# Side-chain recognition between a minibinder and a PRD domain-containing protein

The target is a PRD domain-containing protein from *Faecalibaculum rodentium*.

Target sequence: MLLWLKYTKYYIFNSATDRRKYMDRFQILLESGVIGQGTWEKTETVRTMLEQQLAPGDTLEMLLIHYAMALERQRRQEEIPALEAAVISEVMQDPRYQAASQLLSRIETETQCSFPVPEQQYLLVHLVNLMPA

Starting binder, the first template: NAEEFKEKIETLYEELSEILANSFASATTLSQKASVKSLAKDLVEVLRQLREKLAELKGLGEGDEIPDYEIIVNDDPEDPELIIRKTKRKR

Predicted starting complex, target first:
């Protein structure tokens, strides 16, 4: 029992510590002015949605950074180039494509945003690569 | 307080730089390479803004603080590549 209790507390502590680490990163981005308050709030909404299905980790952080920067680009009316056709074709053939596309639609709905096609394409690539095969 | 914030920025800068470098090591498919290229462009901009904020907080003029490395994204769509290049110090 003593070892099992230590093991259980260890897992709870590490999980909370990992989440605090990633939340602290985005707080620093906000306080340094890299992202605005609205972007921070929407990004944390997406984090909460995705953590229902995915563990915290650097791959999830990469998606969240991309999402936040896509919002900042949209606010500044900055455009990015469209994804290459070969990449789009590979993504559309991936078994995870439909689930990733549905998740992208949920993200846009929950955060009340509508990304231009190039941003949607890159978000979709990130989502496909984030999801388990 | 201000000193603690500077340390947090420095730590984040190092962490994001490391994430970017490790991500290139892992990408093998076209979609994975596109994902890493997309992330590299975002992180380069984030790191640029963090570097500017850090210089502001340290009271350094523009161009006085130059990191030992810079991050350069190769824009070749068939062979995206992150290049971490040592920079020449200004002084």
């Amino acid at each position: 029992m003593l070892l099992w209790l230590k093991y259980t507390k260890y897992y709870i502590f590490n999980s909370a510590t990992d989440r605090r680490k990633y939340m602290d990163r985005f707080q620093i981005l906000l306080e340094s002015g890299v992202i605005g308050q609205g972007t921070w709030e929407k990004t944390e909404t997406v984090r909460t949605m995705l953590e229902q299905q995915l563990a915290p980790g650097d791959t999830l952080e990469m998606l969240l950074i991309h999402y936040a920067m896509a919002l900042e680009r949209q606010r500044r009316q900055e455009e990015i180039p469209a994804l290459e056709a070969a990449v789009i074709s590979e993504v559309m053939q991936d078994p995870r494509y439909q689930a990733a596309s549905q998740l992208l639609s949920r993200i846009e709905t929950e955060t009340q945003c509508s990304f231009p096609v190039p941003e949607q394409q890159y978000l979709l690539v990130h989502l496909v690569n984030l999801m388990p095969a | 307080n201000a000193e603690e914030f500077k340390e947090k920025i420095e730590t984040l800068y190092e962490e994001l730089s490391e994430i970017l470098a490790n991500s290139f090591a892992s990408a093998t498919t076209l979609s994975q390479k596109a994902s890493v290229k997309s992330l590299a462009k975002d992180l380069v901009e984030v790191l640029r803004q963090l570097r500017e904020k850090l210089a502001e907080l340290k009271g350094l003029g523009e161009g006085d603080e130059i990191p030992d490395y810079e991050i350069i994204v190769n824009d070749d769509p068939e062979d995206p590549e992150l290049i971490i290049r040592k920079t020449k110090r200004k002084r």

All structures and binding effects described here are computed, not measured.

## Design 1: K8E+I9Q+L12W+E15R

Next to the template, this variant is predicted to bind about equally well. In the binder's first helix, positions 8 and 9 let go of target Ile28, while Trp12 keeps target Arg25 and trades Ile28 and Leu29 for Ile65. The charge reversal at 15 moves its salt bridge from target Arg25 to Asp58. The binder shifts, and the new contacts appear to offset the old.

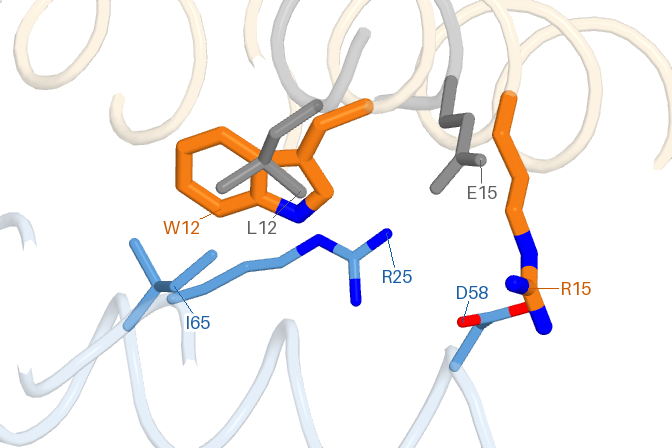
L12W and E15R near target Arg25, Asp58 and Ile65, with the old binder laid onto the new pose, old side chains gray, new ones orange and target residues blue. In every panel, a dashed line is a polar contact in that particular model; some don't hold up in repeat predictions, and the text doesn't count them.

## Design 2: K8A+Q32V+L39F+K53E

This set of replacements roughly matches the template in predicted binding. In the binder's second helix, Phe39 keeps leucine's contact with target Met62 and also reaches Ile65 as the pose moves. Binder Ala8 and Glu53 still rest on target Ile28 and Ser32, respectively, suggesting that neither lysine's charge is essential. Binder position 32 stays peripheral.

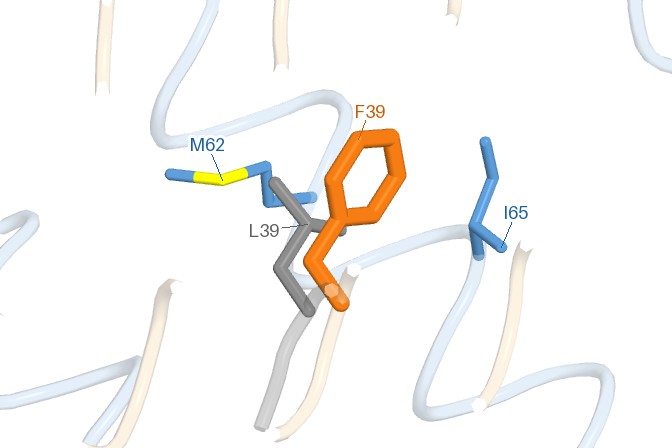
L39F beside target Met62 and Ile65, with the old binder overlaid on the new pose.

## Design 3: L12T+E15F+L43E+V46F

Predicted affinity falls after these replacements. Binder Thr12 loses most of leucine's packing, and Phe15 exchanges a salt bridge for contact with target Lys21 and Tyr22. In the second helix, Glu43 leaves target Ile65 to pair with Arg25, while binder Phe46 moves from target Val34 and Met69 to Leu29. The binder shifts; disrupted nonpolar packing is a plausible cost, though no single replacement can be blamed.

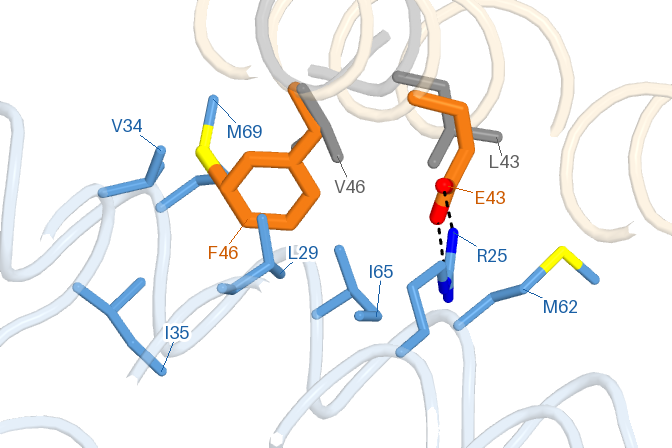
V46F and L43E among target Arg25, Leu29, Val34, Ile65 and Met69.

## Design 4: K53R

K53R is expected to make little difference to binding. Lys53, late in the binder's second helix, lies against target Ser32, whereas arginine only grazes it. This contact seems to contribute little.

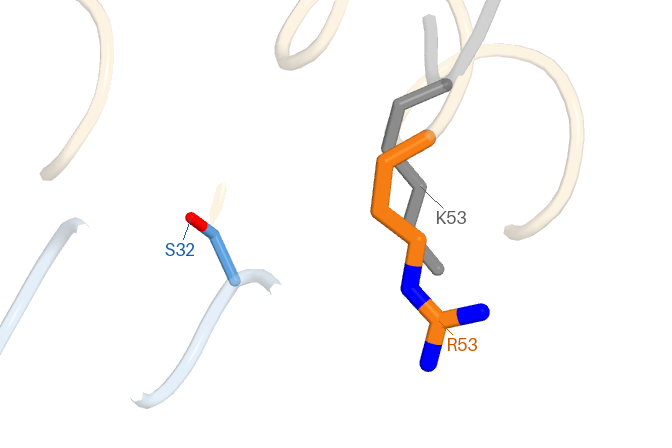
K53R beside target Ser32.

## Design 5: K8R+I19E+L30Y+A34K

The modelled grip of this variant neither tightens nor loosens appreciably. Binder Arg8 forms a salt bridge with target Asp24, binder Glu19 with target Lys21 and Arg25, and binder Lys34 with target Glu84. However, Glu19 also sits near the like charge of target Asp58, and binder position 30 loses its backbone hydrogen bond to target Glu90. These costs, and that of stripping water from charges, may cancel the gains.

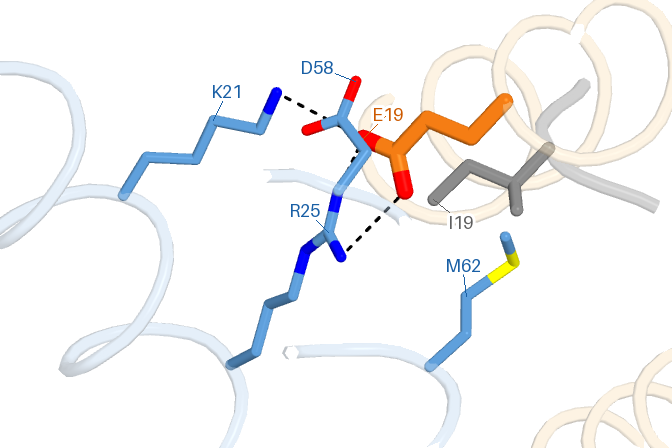
I19E among target Lys21, Arg25, Asp58 and Met62.

## Design 6: S31L+Q32Y+A34M+L50H

Compared with the template, this variant is predicted to bind worse. Binder Leu31 packs against target Glu90, Val91 and Asp94 but cannot make serine's side-chain hydrogen bonds to Glu90 and Asn129. Farther along the second helix, His50 loses contact with target Val34. The pose changes, and new contacts from binder Tyr32 to target Met62 and Asn129 apparently fail to compensate.

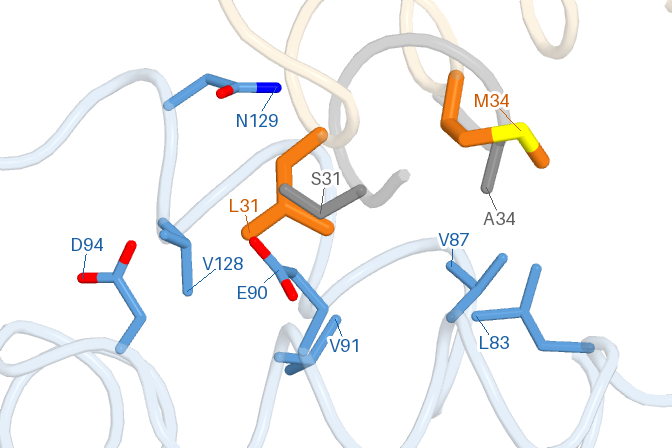
S31L and A34M near target Val87, Glu90, Val91, Asp94 and Asn129.

## Design 7: E15R

On its own, E15R stands about level with the template in the predictions. The binder's salt bridge to target Arg25 gives way to two neighboring positive charges, while binder Leu16 gains contact with target Ile65. Either the bridge is worth little or the new packing balances its loss.

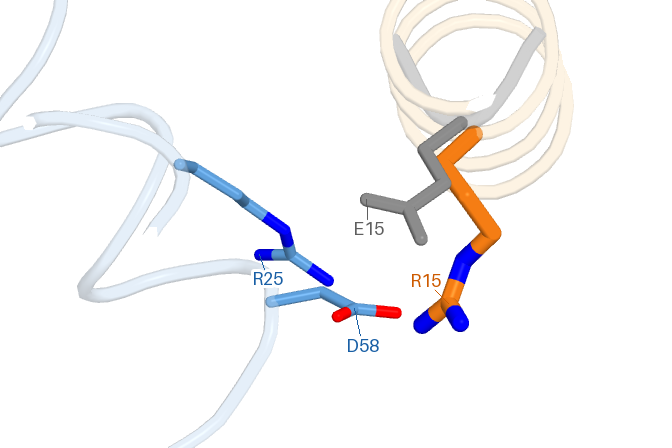
E15R near target Arg25 and Asp58, with the old binder overlaid on the new pose.

## Design 8: L50R

Computed affinity is reduced after L50R. Arginine still lies against target Val34, but binder Asp42 loses its packing with target Met69. The contacts explain little here; a likely cost is placing a charged group where leucine meets a nonpolar surface.

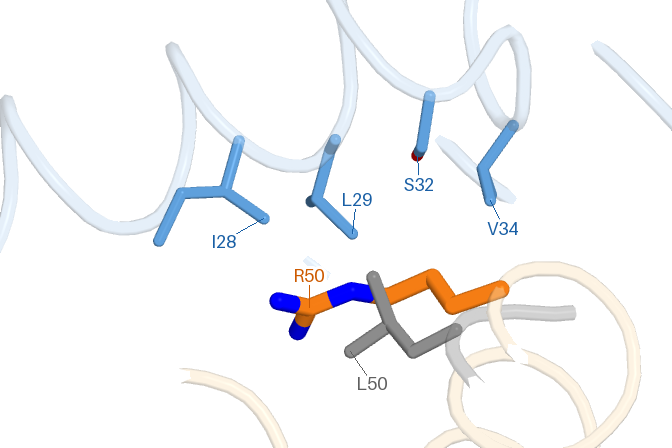
L50R among target Ile28, Leu29, Ser32 and Val34.

## Design 9: D42Y

D42Y is predicted to impair binding. Midway along the binder's second helix, Asp42 hydrogen-bonds to target His66, forms a salt bridge with Arg73 and touches Met69. Tyrosine only leans on His66 and Arg73, and binder Leu12 and Ser23 also lose packing. The site appears to prefer a compact carboxylate to a large neutral ring.

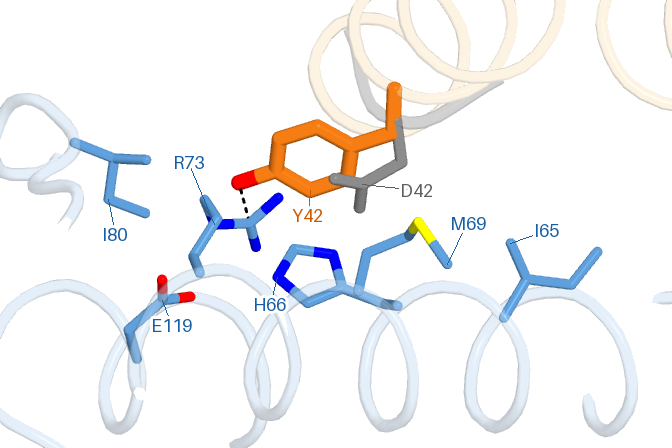
D42Y near target His66, Met69 and Arg73.

## Design 10: F5Q

The predicted hold of the F5Q variant stays about the same. Early in the binder's first helix, Phe5 rests against target Glu31 and Ser32. Glutamine instead hydrogen-bonds to the backbone of Glu31, seemingly an even trade.

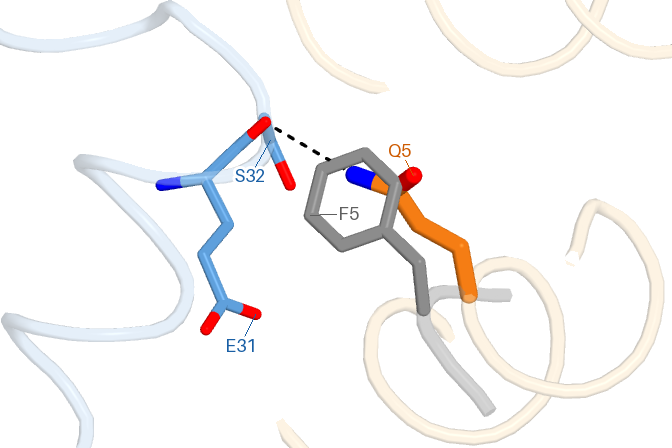
F5Q beside target Glu31 and Ser32, with the old binder overlaid on the new pose.

## Design 11: L30Q+A34I+S38G+Q49T

This variant is computed to bind less well than the template. Binder Ile34 extends its packing from target Val87 to Leu83, Tyr122 and Val125, and binder Thr49 keeps target Val34. But the binder shifts, its Gly38 lacks serine's hydrogen bonds to target His66 and His126, and its positions 30 and 31 lose theirs to target Glu90. These losses, perhaps with glycine's weak preference for helices, may outweigh the extra packing.

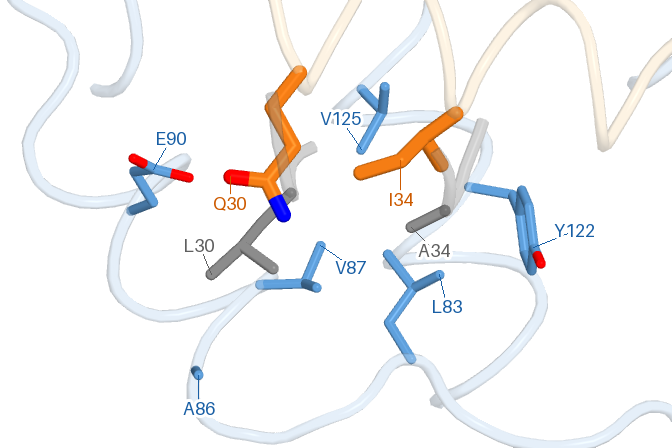
A34I and L30Q near target Leu83, Ala86, Val87, Glu90, Tyr122 and Val125.

## Design 12: I71L

The I71L design roughly equals the template in modelled binding. Position 71 lies in the binder's first strand, where neither side chain makes lasting contact with the target.

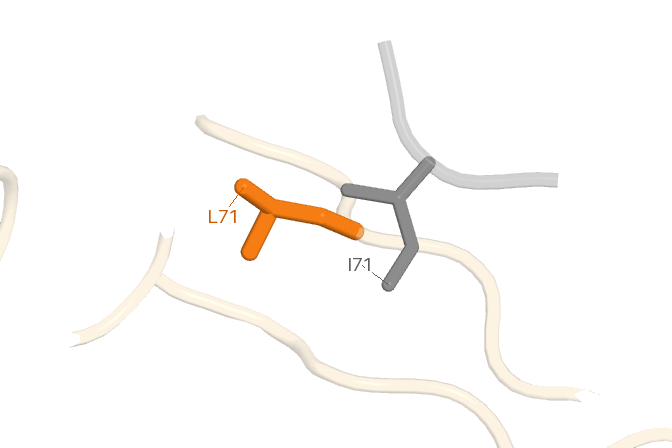
I71L, with no target residue near enough to be drawn.

## Design 13: L12E

Expected affinity is essentially unchanged after L12E. Binder Glu12 loses target Leu29 but still packs against Arg25 and Ile28, and adds a salt bridge to Arg25. Its methylene groups and charge together seem able to stand in for leucine.

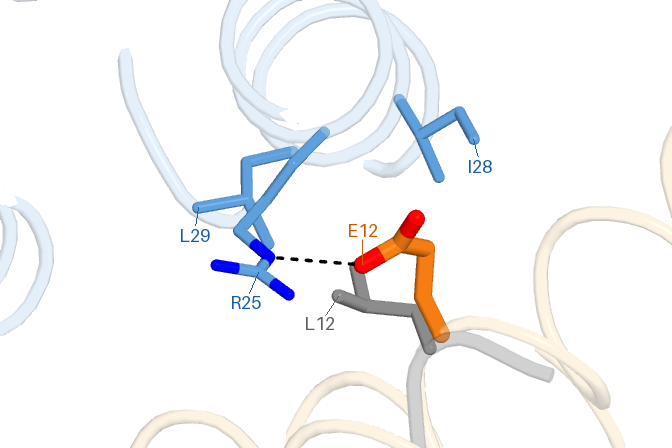
L12E beside target Arg25, Ile28 and Leu29.

## Design 14: L12I+S23E+S35R+L82I

Together, these replacements are predicted to improve binding, and this design becomes the template. In the binder's second helix, Arg35 lies against target Asn129, which serine only brushes. Binder Ile12 retains just target Ile28, binder Glu23 loses serine's packing with target Met62, and binder Ile82, in the second strand, stays off the interface.

Elsewhere, binder Leu16 and Leu20 settle onto target Met62, with Leu16 also reaching target Arg25, while binder Ser31 loses a backbone hydrogen bond to target Asn129. Arginine's reach or the repacked first helix could explain the gain, but no replacement is tested alone.

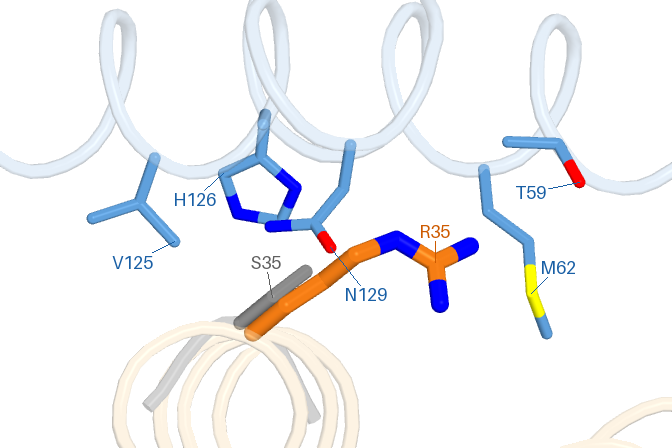
S35R near target Thr59, Met62, Val125, His126 and Asn129.

## Design 15: L16Y

The modelled grip tightens with L16Y, which is carried forward into the template. Binder Tyr16 keeps leucine's contacts with target Arg25 and Met62, extends to Ile65 and hydrogen-bonds to Arg25. Tyrosine plausibly suits this mixed surface because its ring covers nonpolar atoms while its hydroxyl offers a polar partner. Binder Glu15 also gains a salt bridge to target Lys21, although some contacts lapse, including the side-chain hydrogen bond from binder Ser31 to target Glu90.

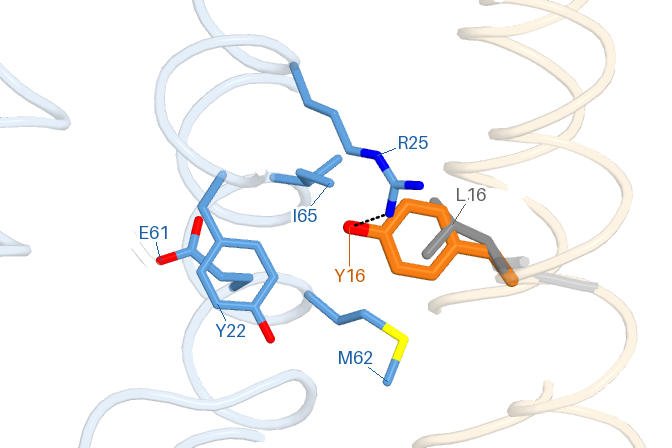
L16Y among target Tyr22, Arg25, Glu61, Met62 and Ile65.

## Design 16: L50I

Against the updated template, the L50I variant is predicted to bind worse. Binder Leu50 fits against target Leu29 and Val34, whereas isoleucine merely skims Ile28, Ser32 and Val34. Since the two side chains are isomers, shape seems to matter here as well as hydrophobicity: branching nearer the backbone may fill the site less well.

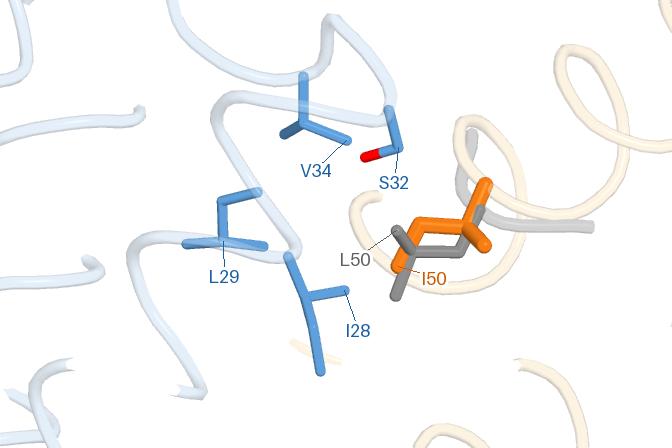
L50I among target Ile28, Leu29, Ser32 and Val34.

## Design 17: Y16A+E23V+V46T+L50Q

This set falls far short of the template in predicted binding. Binder Ala16 gives up tyrosine's hydrogen bond and nearly all its packing, and binder Val23 makes no lasting contact. Binder Thr46 and Gln50 bring polar groups against target Leu29, with Gln50 losing target Val34. The salt bridge from binder Glu15 to target Arg25 also breaks. Weakening both helices' contacts at once probably accounts for the large drop.

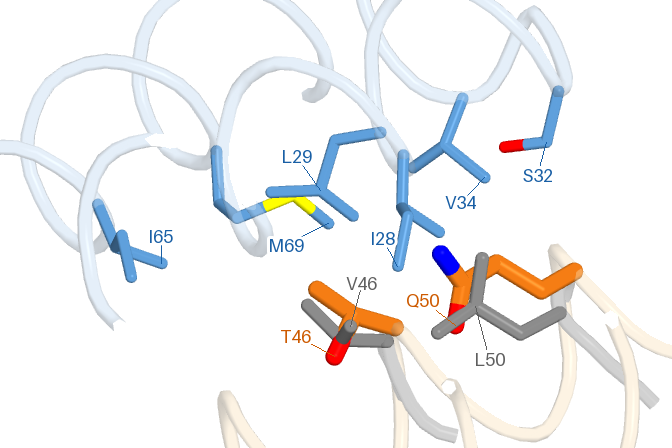
L50Q and V46T near target Leu29, Val34 and Met69.

## Design 18: I19F

I19F is expected to leave binding much as it is. In the binder's first helix, Phe19 retains target Asp58 and Met62 and adds Thr59. Binder Thr29 and Ser31 also gain hydrogen bonds to target Glu90. The contacts do not explain why no benefit follows.

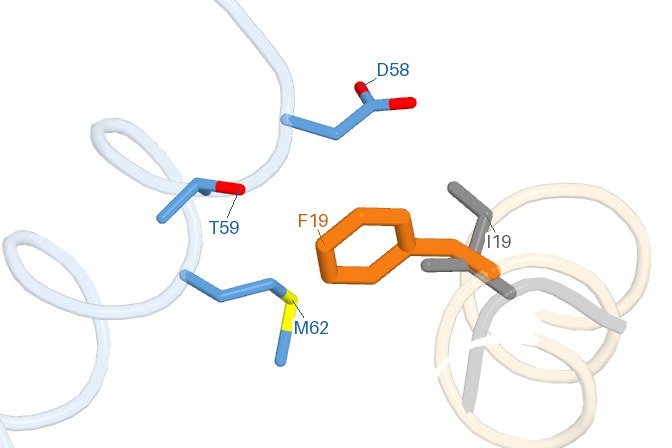
I19F beside target Asp58, Thr59 and Met62.

## Design 19: F5K+E23R+A34R+L39F

The computed hold of this variant loosens greatly. Binder Lys5 trades packing with target Ile28 for a hydrogen bond to the Glu31 backbone, and binder Arg34 trades target Val87 for a salt bridge to Glu84. Binder Arg23 bonds to target Thr59, while binder Phe39 adds target Val125 and Asn129.

As the binder shifts, its Tyr16 switches hydrogen-bond partner from target Arg25 to Glu61, and its Leu20 leaves target Met62. This rearrangement may be the cost. L39F also appears in a neutral design on the starting template, so it cannot be singled out.

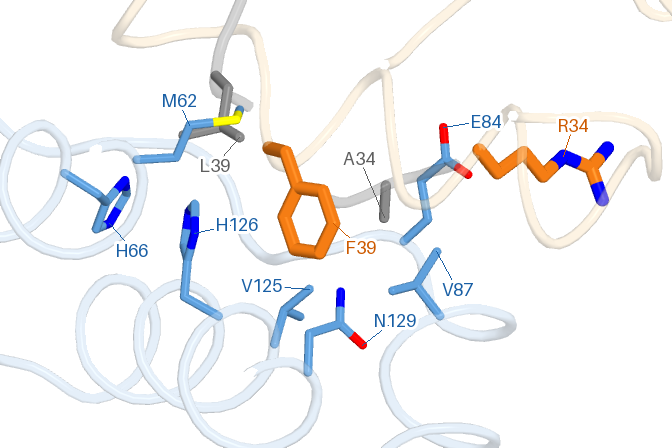
L39F and A34R near target Met62, Glu84, Val87, Val125, His126 and Asn129.

## The resulting binder

The best design is design 15, carrying L12I+L16Y+S23E+S35R+L82I. It is predicted to bind far better than the starting binder, and its interface is modelled with confidence.

Final sequence: NAEEFKEKIETIYEEYSEILANEFASATTLSQKARVKSLAKDLVEVLRQLREKLAELKGLGEGDEIPDYEIIVNDDPEDPEIIIRKTKRKR

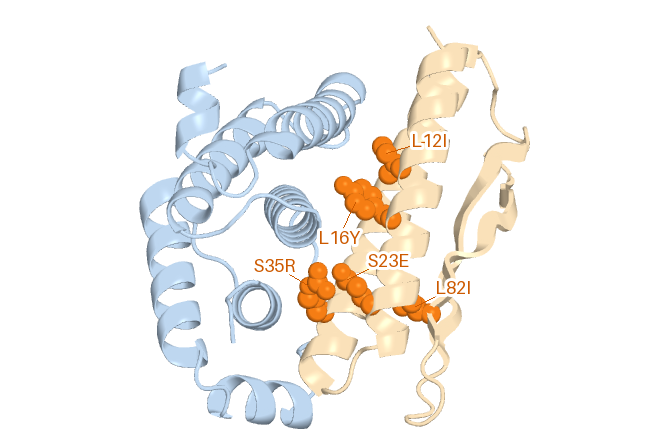
The whole final complex, with the target pale blue, the binder pale orange and side chains that differ from the start as orange spheres.

## What the target wants from a binder

On the binder's first helix, the predictions favor tyrosine at 16, hydrogen-bonded to target Arg25 and packed against Met62 and Ile65. Binder Ile19 and Leu20 add nonpolar cover over that methionine.

On the second helix, single replacements support aspartate at 42, facing target His66 and Arg73, and leucine at 50, facing target Leu29 and Val34. Combined replacements suggest, less firmly, keeping small hydrogen-bonding side chains at 31 (for target Glu90 and Asn129) and 38 (for target His66 and His126), and aliphatic ones at 30, 43 and 46. Binder Arg35 is favored only as part of the set in which it arrives.

Binder positions 5, 12, 15, 19, 53 and 71 tolerate the single replacements tried. The predictions disfavor tyrosine at 42, charge or altered branching at 50, and removing nonpolar packing from both helices together. They give no reliable reward for extra salt bridges or bulk, and favor additions that leave the main polar and nonpolar anchors in place.